The target is a ChrB C-terminal domain-containing protein from unclassified Candidatus Rokubacteria.

Target sequence: MRPASPAPAPPAPLGALRGRRWVTRPRPHVDRIASAWLIKRFVDPDAEFLFAPAEALPPDAIPFDVLGAELSHAGADCTFETLLRRAGLGDRRLAALAEIVHAADLRDDKYQREEARGLDVALRGLLAVTKDDHEVLATGMRLFDGLYATLGGAR

Starting minibinder sequence: QAREYFRRALKIYDLMSGQGSARAARELFSAEEIEELIAYFRAEGSPASLRIAEFLERALEVVRAR

Co-folded model of the target and the binder:
Amino acid sequence: MRPASPAPAPPAPLGALRGRRWVTRPRPHVDRIASAWLIKRFVDPDAEFLFAPAEALPPDAIPFDVLGAELSHAGADCTFETLLRRAGLGDRRLAALAEIVHAADLRDDKYQREEARGLDVALRGLLAVTKDDHEVLATGMRLFDGLYATLGGAR
Amino acid sequence: QAREYFRRALKIYDLMSGQGSARAARELFSAEEIEELIAYFRAEGSPASLRIAEFLERALEVVRAR
Repeated sequence: MRPASPAPAPPAPLGALRGRRWVTRPRPHVDRIASAWLIKRFVDPDAEFLFAPAEALPPDAIPFDVLGAELSHAGADCTFETLLRRAGLGDRRLAALAEIVHAADLRDDKYQREEARGLDVALRGLLAVTKDDHEVLATGMRLFDGLYATLGGAR
Repeated sequence: QAREYFRRALKIYDLMSGQGSARAARELFSAEEIEELIAYFRAEGSPASLRIAEFLERALEVVRAR
């Protein structure tokens, strides 16, 4: 028996979704925390987040940053970048944030963002002291709220 | 078999995102192993498998570049 396929990603653009369940892998790092933040703030304000292993995803949840899912790493892009593109958002602050997340997650030297190393370290520390992944998301989303606000000042 | 190939691809995915680094993937997987996985997922042919193959093609580029 083949394992069930992941639920298909919604059609682009993503901006009309309401109250969906979204699933990713446990112990989220920078890309998944940023992706959940983007989903909750710009895509689905009533999003519910779940964590499950890639082999046993709930069939009615939208997967993100899971191997084989549409809303995942694509080409040279991290999941946050894929989501940003699929959401059709042209916000310059989100573009800058995408560079920071890319640099922190992929570490491929494509972007020179001073924020990236510190963000990576802080979020790994958050994971190390927080066992509940829902608490990791809640705290991490507040950090991304703050980072987004700072990027709006163009400083 | 299918589970084993998926598990190998998942390990590469985790190493190439936040969990590790492209250098770690390069040290643990040869280009030949990645090519084998690509062939498997392309032959399997589902939309999810084709996305896995595309990701692995990116991983292969990274492994070969250094």

Every structure and binding outcome here is a computer prediction, not a measurement.

Q: For predicted binding, is the binder's F55Y variant an upgrade or a downgrade?

A: Neither; a sideways move. In the binder's fourth helix, F55 only grazes target L67, while tyrosine rests against target H73. One contact seems to pay for the other, and the starting design remains the parent sequence.

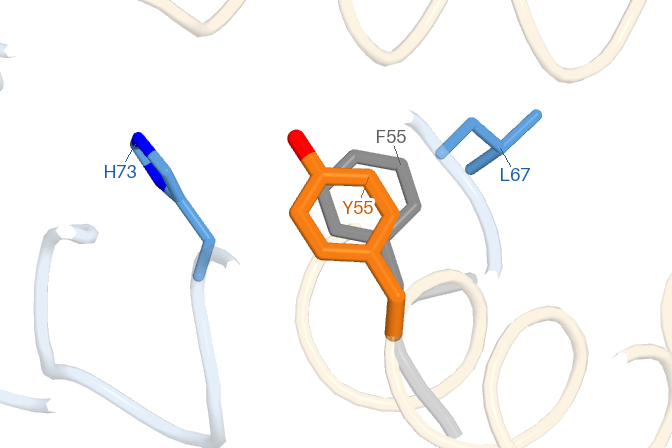
F55Y beside target L67 and H73, with the old side chain gray, the new one orange and the target blue. Each close-up shows one of several predicted models, with close polar atoms joined by dashes; the text goes by what most predictions agree on, which may be fewer bonds.

Q: Do Y13Q and G18W bring about stronger predicted binding than the parent sequence's?

A: No, it weakens. In the binder's first helix, Y13 lies against target R25, D65, L67 and H73, hydrogen bonding to D65 and the H73 backbone. Glutamine keeps only the packing with R25 and L67. The backbone of binder loop residue G18 hydrogen bonds to target H29, D105 and R124, whereas tryptophan makes no lasting contact. Either loss could explain the result, and the pair is dropped.

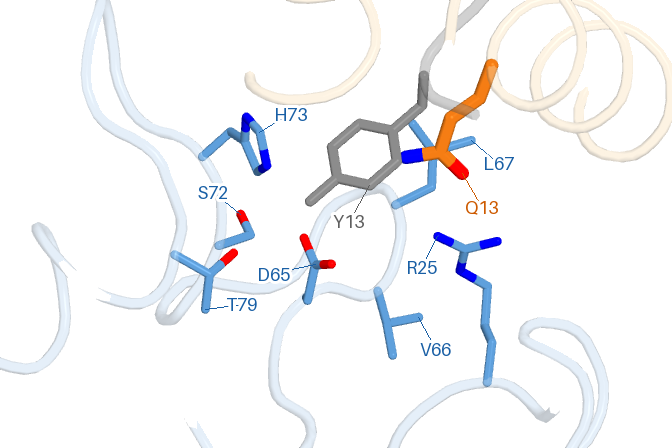
Y13Q with target R25, D65, L67 and H73.

Q: Judge the A48G, I52N variant: does predicted binding drop?

A: Yes, sharply, and the model cannot place the binder reliably. In the binder's fourth helix, A48 skims target G68 and I52 covers target L67 and G68. Asparagine puts a polar group against a greasy leucine, and glycine tends to loosen helices, so both are suspects. Neither is kept.

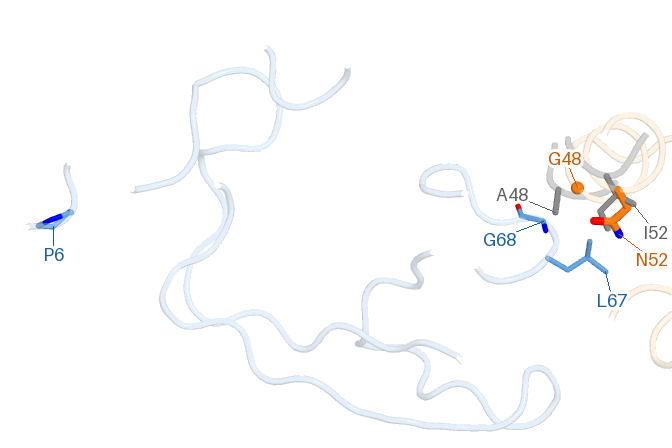
I52N and A48G near target L67 and G68.

Q: After A9E, M16Q and R51Y, how well is this binder expected to bind?

A: Probably far less well, with no dependable bound structure. In the parent sequence, first-helix A9 and M16 lightly touch target L67 and L106, respectively. Fourth-helix R51 runs along target G68, A69 and E70 and hydrogen bonds to the G68 backbone, a reach that a rigid ring may not reproduce. The blame cannot be divided, and all three are discarded.

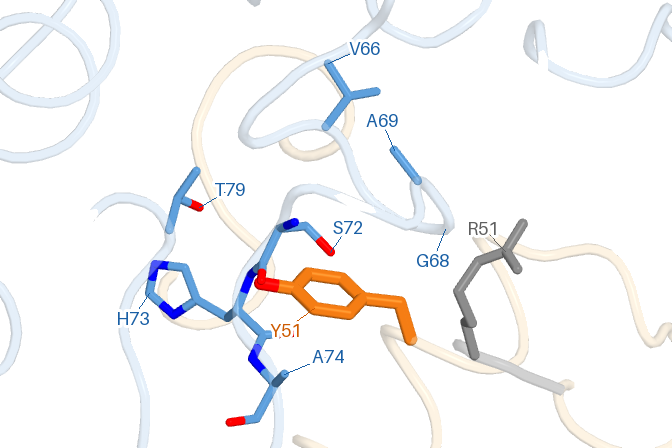
R51Y laid onto the parent's pose, near target G68, A69 and H73.

Q: Can I52Y be regarded as beneficial for predicted engagement of the target?

A: No, it is highly detrimental, and the binder's position becomes uncertain. This substitution comes alone, so it implicates binder I52 directly. With asparagine also faring badly, the spot against target L67 and G68 appears to suit a compact, nonpolar side chain. Isoleucine stays.

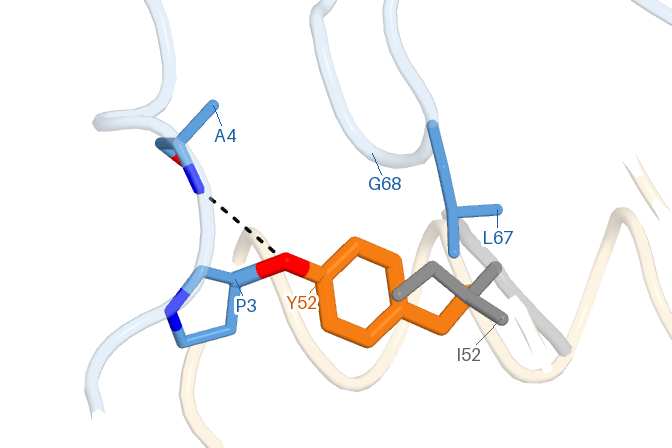
I52Y beside target L67 and G68.

Q: If R51Y and F55V are introduced, what happens to predicted binding?

A: It decreases steeply, leaving no trustworthy docking. The binder gives up the arginine that holds the target's G68 to E70 loop, and F55, at the edge of target L67, becomes a smaller residue less suited to helices. R51Y has now featured in two large declines, though never alone. The parent sequence stands.

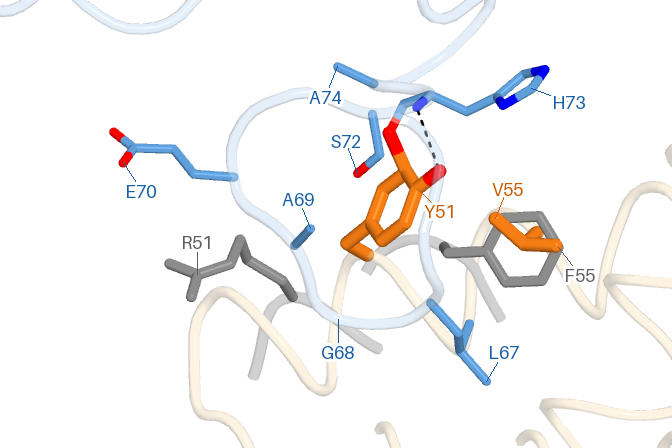
R51Y and F55V along the target's L67 to A74 stretch.

Q: Is the M16Q, R51K variant a predicted upgrade or downgrade?

A: A downgrade. Binder K51 still lies along target G68, A69 and E70 but loses the hydrogen bond to the G68 backbone. Binder Q16, like the methionine before it, makes only glancing contact around target L106. Arginine's branched tip may matter beyond its charge, though M16Q could contribute. Both are dropped.

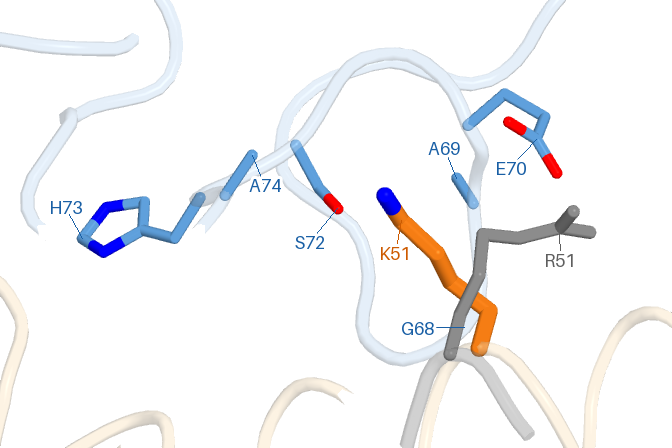
R51K near target G68, A69 and E70.

Q: Do R51P and R58Y bring about stronger predicted binding?

A: No, it weakens, and the modelled placement is unreliable. Proline removes binder R51's hydrogen bond and is apt to distort the fourth helix. Further along that helix, R58 only brushes target G75, A76 and D108. Proline is the likelier culprit, but this round cannot separate them, and neither is kept.

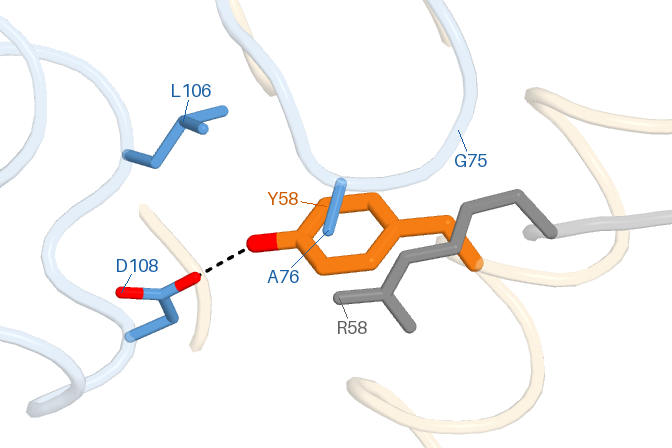
R58Y near target G75, A76 and D108.

Q: Judge the E44K variant: does predicted binding drop?

A: No, it holds steady. Position 44, in the binder's third helix, makes no lasting target contact with either residue, which probably explains why reversing its charge matters so little. The parent sequence keeps E44.

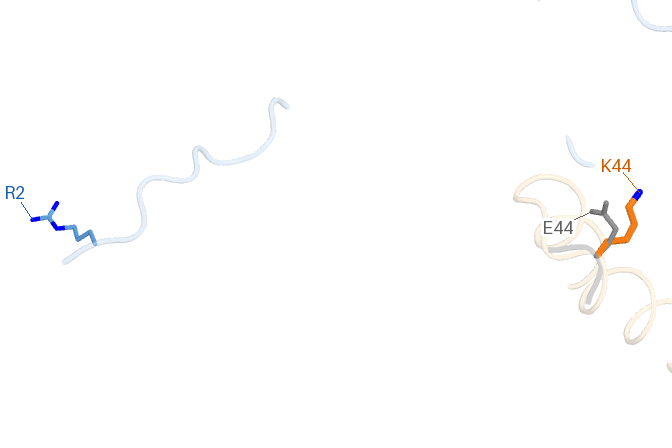
E44K with target R2.

Q: After R58S, how well is this binder expected to bind?

A: Probably about as well as before. Binder S58 replaces arginine's light touch with a hydrogen bond to the target G75 backbone, and binder Y13 picks up target V66. Meanwhile, binder G18 loses its hydrogen bonding to target D105. Gains and losses may cancel, and R58 stays.

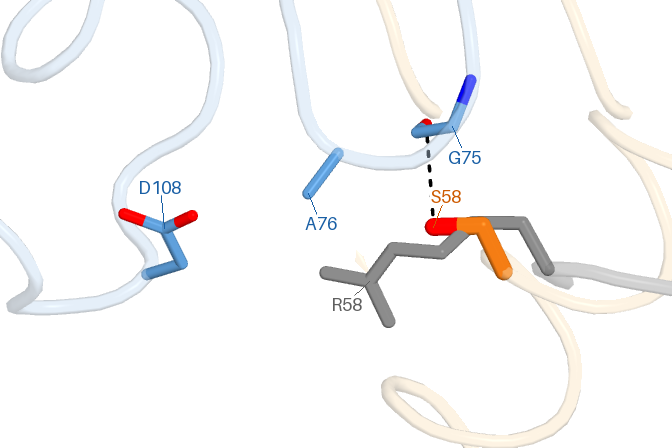
R58S near target G75, A76 and D108.

Q: Can K11E and A24E be regarded as beneficial for predicted engagement?

A: No, they are inconsequential. These positions, in the binder's first and second helices, stay off the interface before and after. Binder Y13 loses its hydrogen bond to the target H73 backbone at no evident cost. The pair is not carried forward.

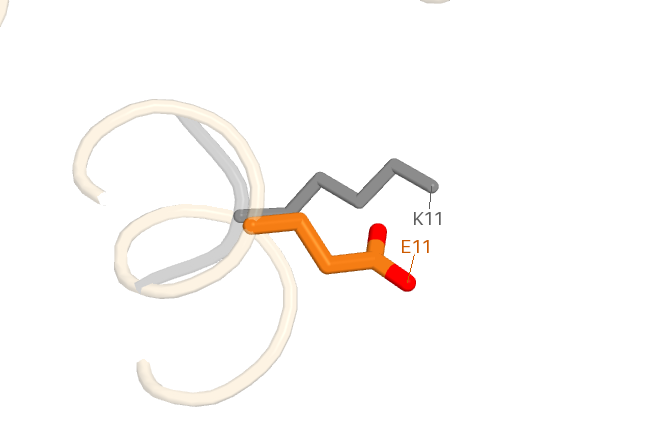
K11E, with no target residue close enough to draw.

Q: With D14W, I52Y and R58N introduced, what happens to predicted binding?

A: It decreases greatly, and no convincing complex emerges. Tryptophan cannot make the salt bridge between the binder's first-helix D14 and target R25, while R58N alters a light contact around target G75. But I52Y causes a large decline by itself, so we learn little about its companions. All are discarded.

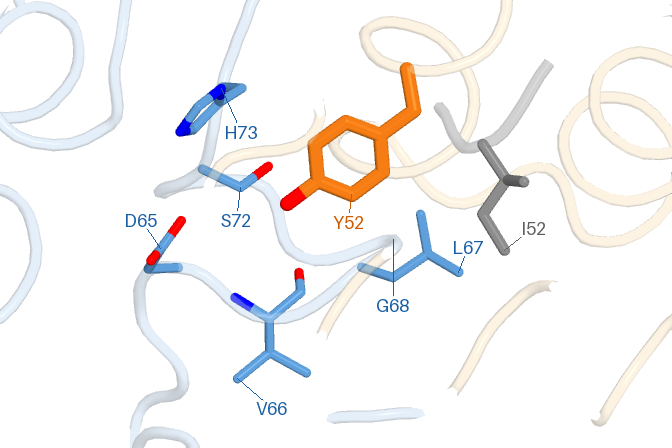
I52Y laid onto the parent's pose, near target L67 and G68.

Q: For predicted binding, is the G18A, E44G, R51E variant an upgrade or a downgrade?

A: A large downgrade, with the binder's placement in doubt. Alanine may hinder the backbone shape that lets binder G18 reach target H29, D105 and R124. Glutamate at binder position 51 cannot donate arginine's hydrogen bond and brings negative charge toward target E70. E44G is off the interface but could loosen its helix. None is isolated, and none is kept.

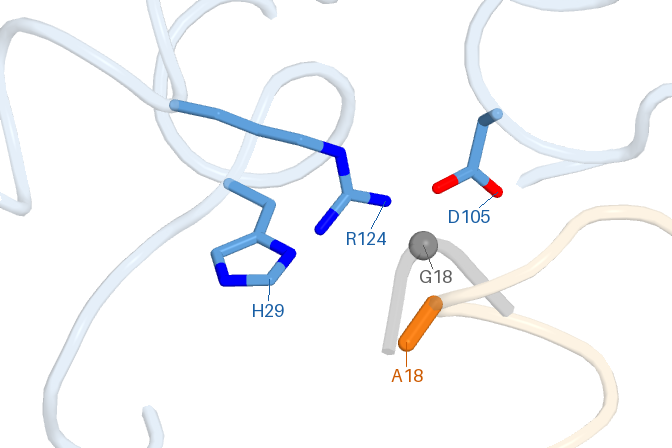
G18A laid onto the parent's pose, with target H29, D105 and R124.

Q: Do A48E and E54D bring about stronger predicted binding than the parent sequence's?

A: Yes, stronger binding is predicted. In the binder's fourth helix, E48 settles against target G68, which alanine only skimmed, and F55 sits more firmly on target L67. Binder position 54 makes no lasting contact either way. The longer side chain at 48 is a plausible cause, though untested alone. Both substitutions enter the parent sequence.

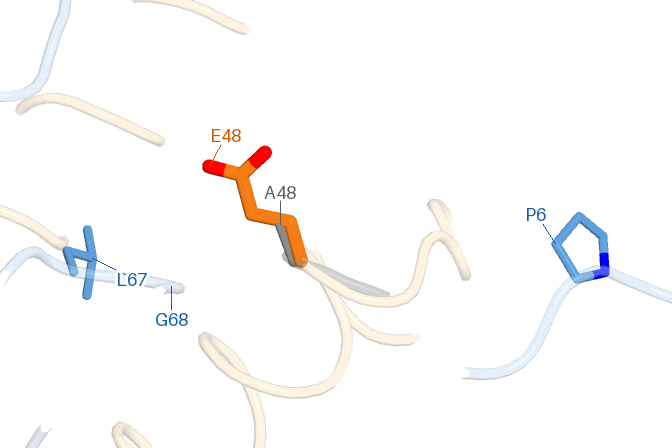
A48E near target P6, L67 and G68.

Q: Judge the L10W, E48Q variant: does predicted binding drop?

A: No, it holds steady. In the binder's first helix, L10 contacts target A54 and L67, and tryptophan extends that to R25 and V66, with no net benefit. Binder Q48 meets target G68 just as glutamate does, hinting that length matters more than charge there. The parent sequence is unchanged.

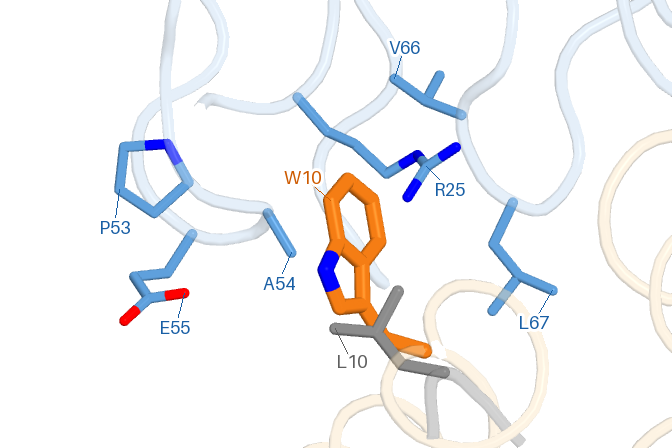
L10W among target R25, A54, V66 and L67.

Q: After M16K and S17F, how well is this binder expected to bind?

A: Probably much less well, and the model finds no reliable arrangement. Binder M16 lightly touches target H73, D105 and L106, and the next residue, loop S17, grazes target R25, H73 and D105. A new charge and a bulky ring might disturb neighbouring binder G18, but such faint contacts do not settle the cause. Both are dropped.

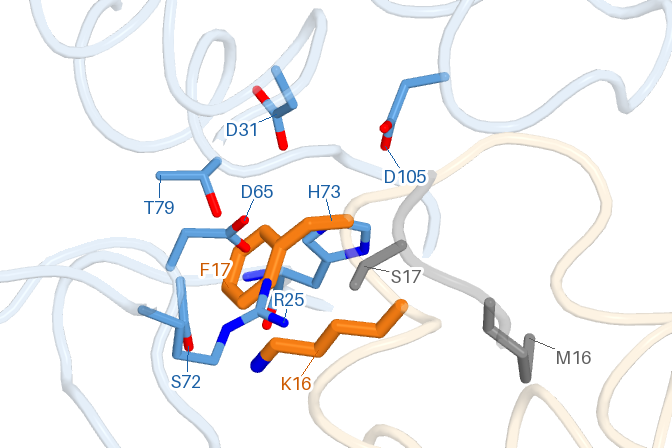
S17F and M16K laid onto the parent's pose, near target R25, H73 and D105.

Q: Can L10E be regarded as beneficial for predicted engagement of the target?

A: Yes, it is beneficial. Binder E10 gives up leucine's packing and only brushes target R25, A54 and L67. Elsewhere, the binder's G20 backbone gains a hydrogen bond to target R107, while binder F6 loses touch with target E55. Attraction to the positive R25 may help, but no salt bridge appears, so the contacts explain the gain only partly. L10E joins the parent sequence.

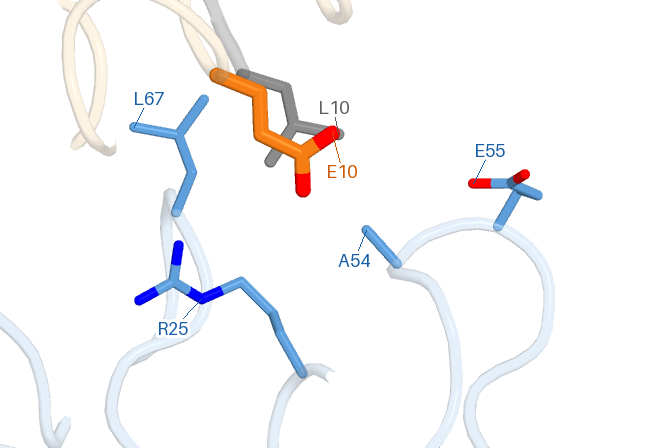
L10E near target R25, A54, E55 and L67.

Q: If L15V, F55Y and R58Y are introduced, what happens to predicted binding?

A: It increases. Binder Y55 again exchanges target L67 for H73. Binder Y58 lies against target G75 and A76, as arginine does in this parent sequence, and first-helix position 15 stays off the interface. F55Y alone was neutral in the starting design, and this round cannot assign the credit. All three are carried forward.

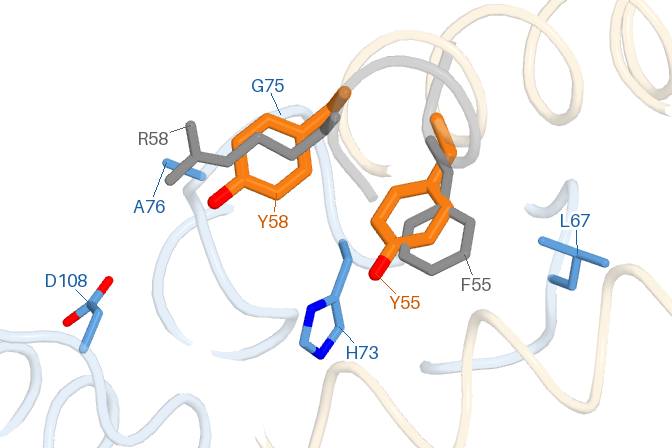
R58Y and F55Y with target L67, H73, G75 and A76.

Q: Is the Y58R variant a predicted upgrade or downgrade?

A: A downgrade. Binder R58 still meets target G75 and A76, but binder R51 loses its packing against target G68. This reversal isolates tyrosine as helpful in this background. Since serine and arginine performed alike earlier, a broad, flat ring may be what suits these small target residues. Y58 stays.

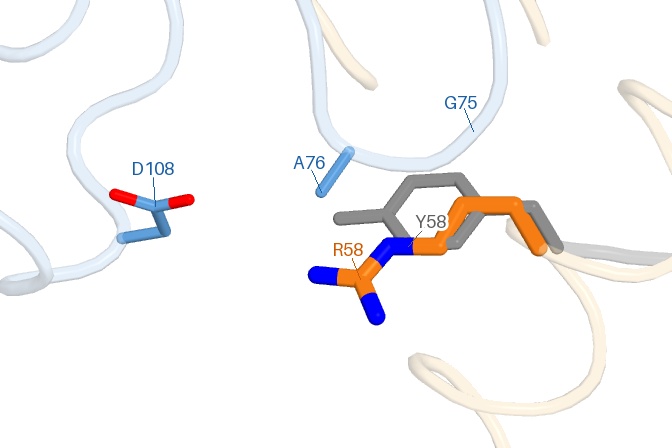
Y58R near target G75, A76 and D108.

The best design overall carries L10E, L15V, A48E, E54D, F55Y and R58Y. It is predicted to bind far better than the starting design, with a confidently modelled interface.

Final sequence: QAREYFRRAEKIYDVMSGQGSARAARELFSAEEIEELIAYFRAEGSPESLRIADYLEYALEVVRAR

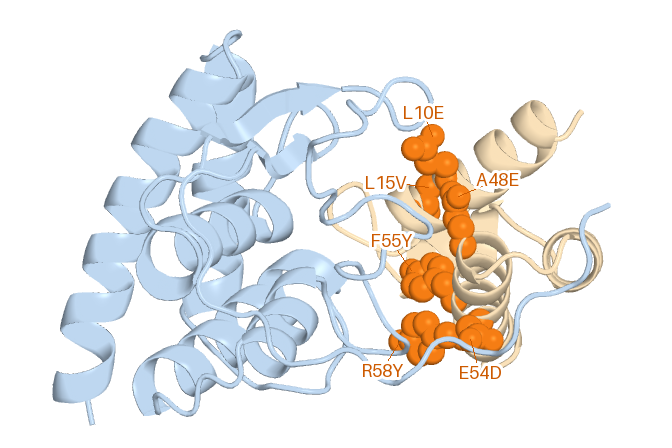
The final complex, with the target pale blue, the binder pale orange and side chains that differ from the start as orange spheres.

So what does this target want? The predictions favor nonpolar cover for target L67, supplied by binder F6, Y13 and the compact I52. They favor polar anchors around it: binder Y13 hydrogen bonding to target D65 and H73, binder D14 pairing with target R25, and the binder's G18 backbone reaching target D105 and R124. Arginine at binder position 51 holds the target G68 backbone, and every variant replacing it fares worse, though always alongside other substitutions.

Around that core, the predictions favor glutamate over leucine at binder position 10 and tyrosine at 58, against target G75 and A76. Less certainly, they support a long side chain at binder position 48 and an aromatic one at 55. They argue most clearly against tyrosine at 52 and, from combined substitutions, against a polar residue there or changes to binder Y13 and the M16 to G18 stretch. Changing charges away from the interface makes little predicted difference.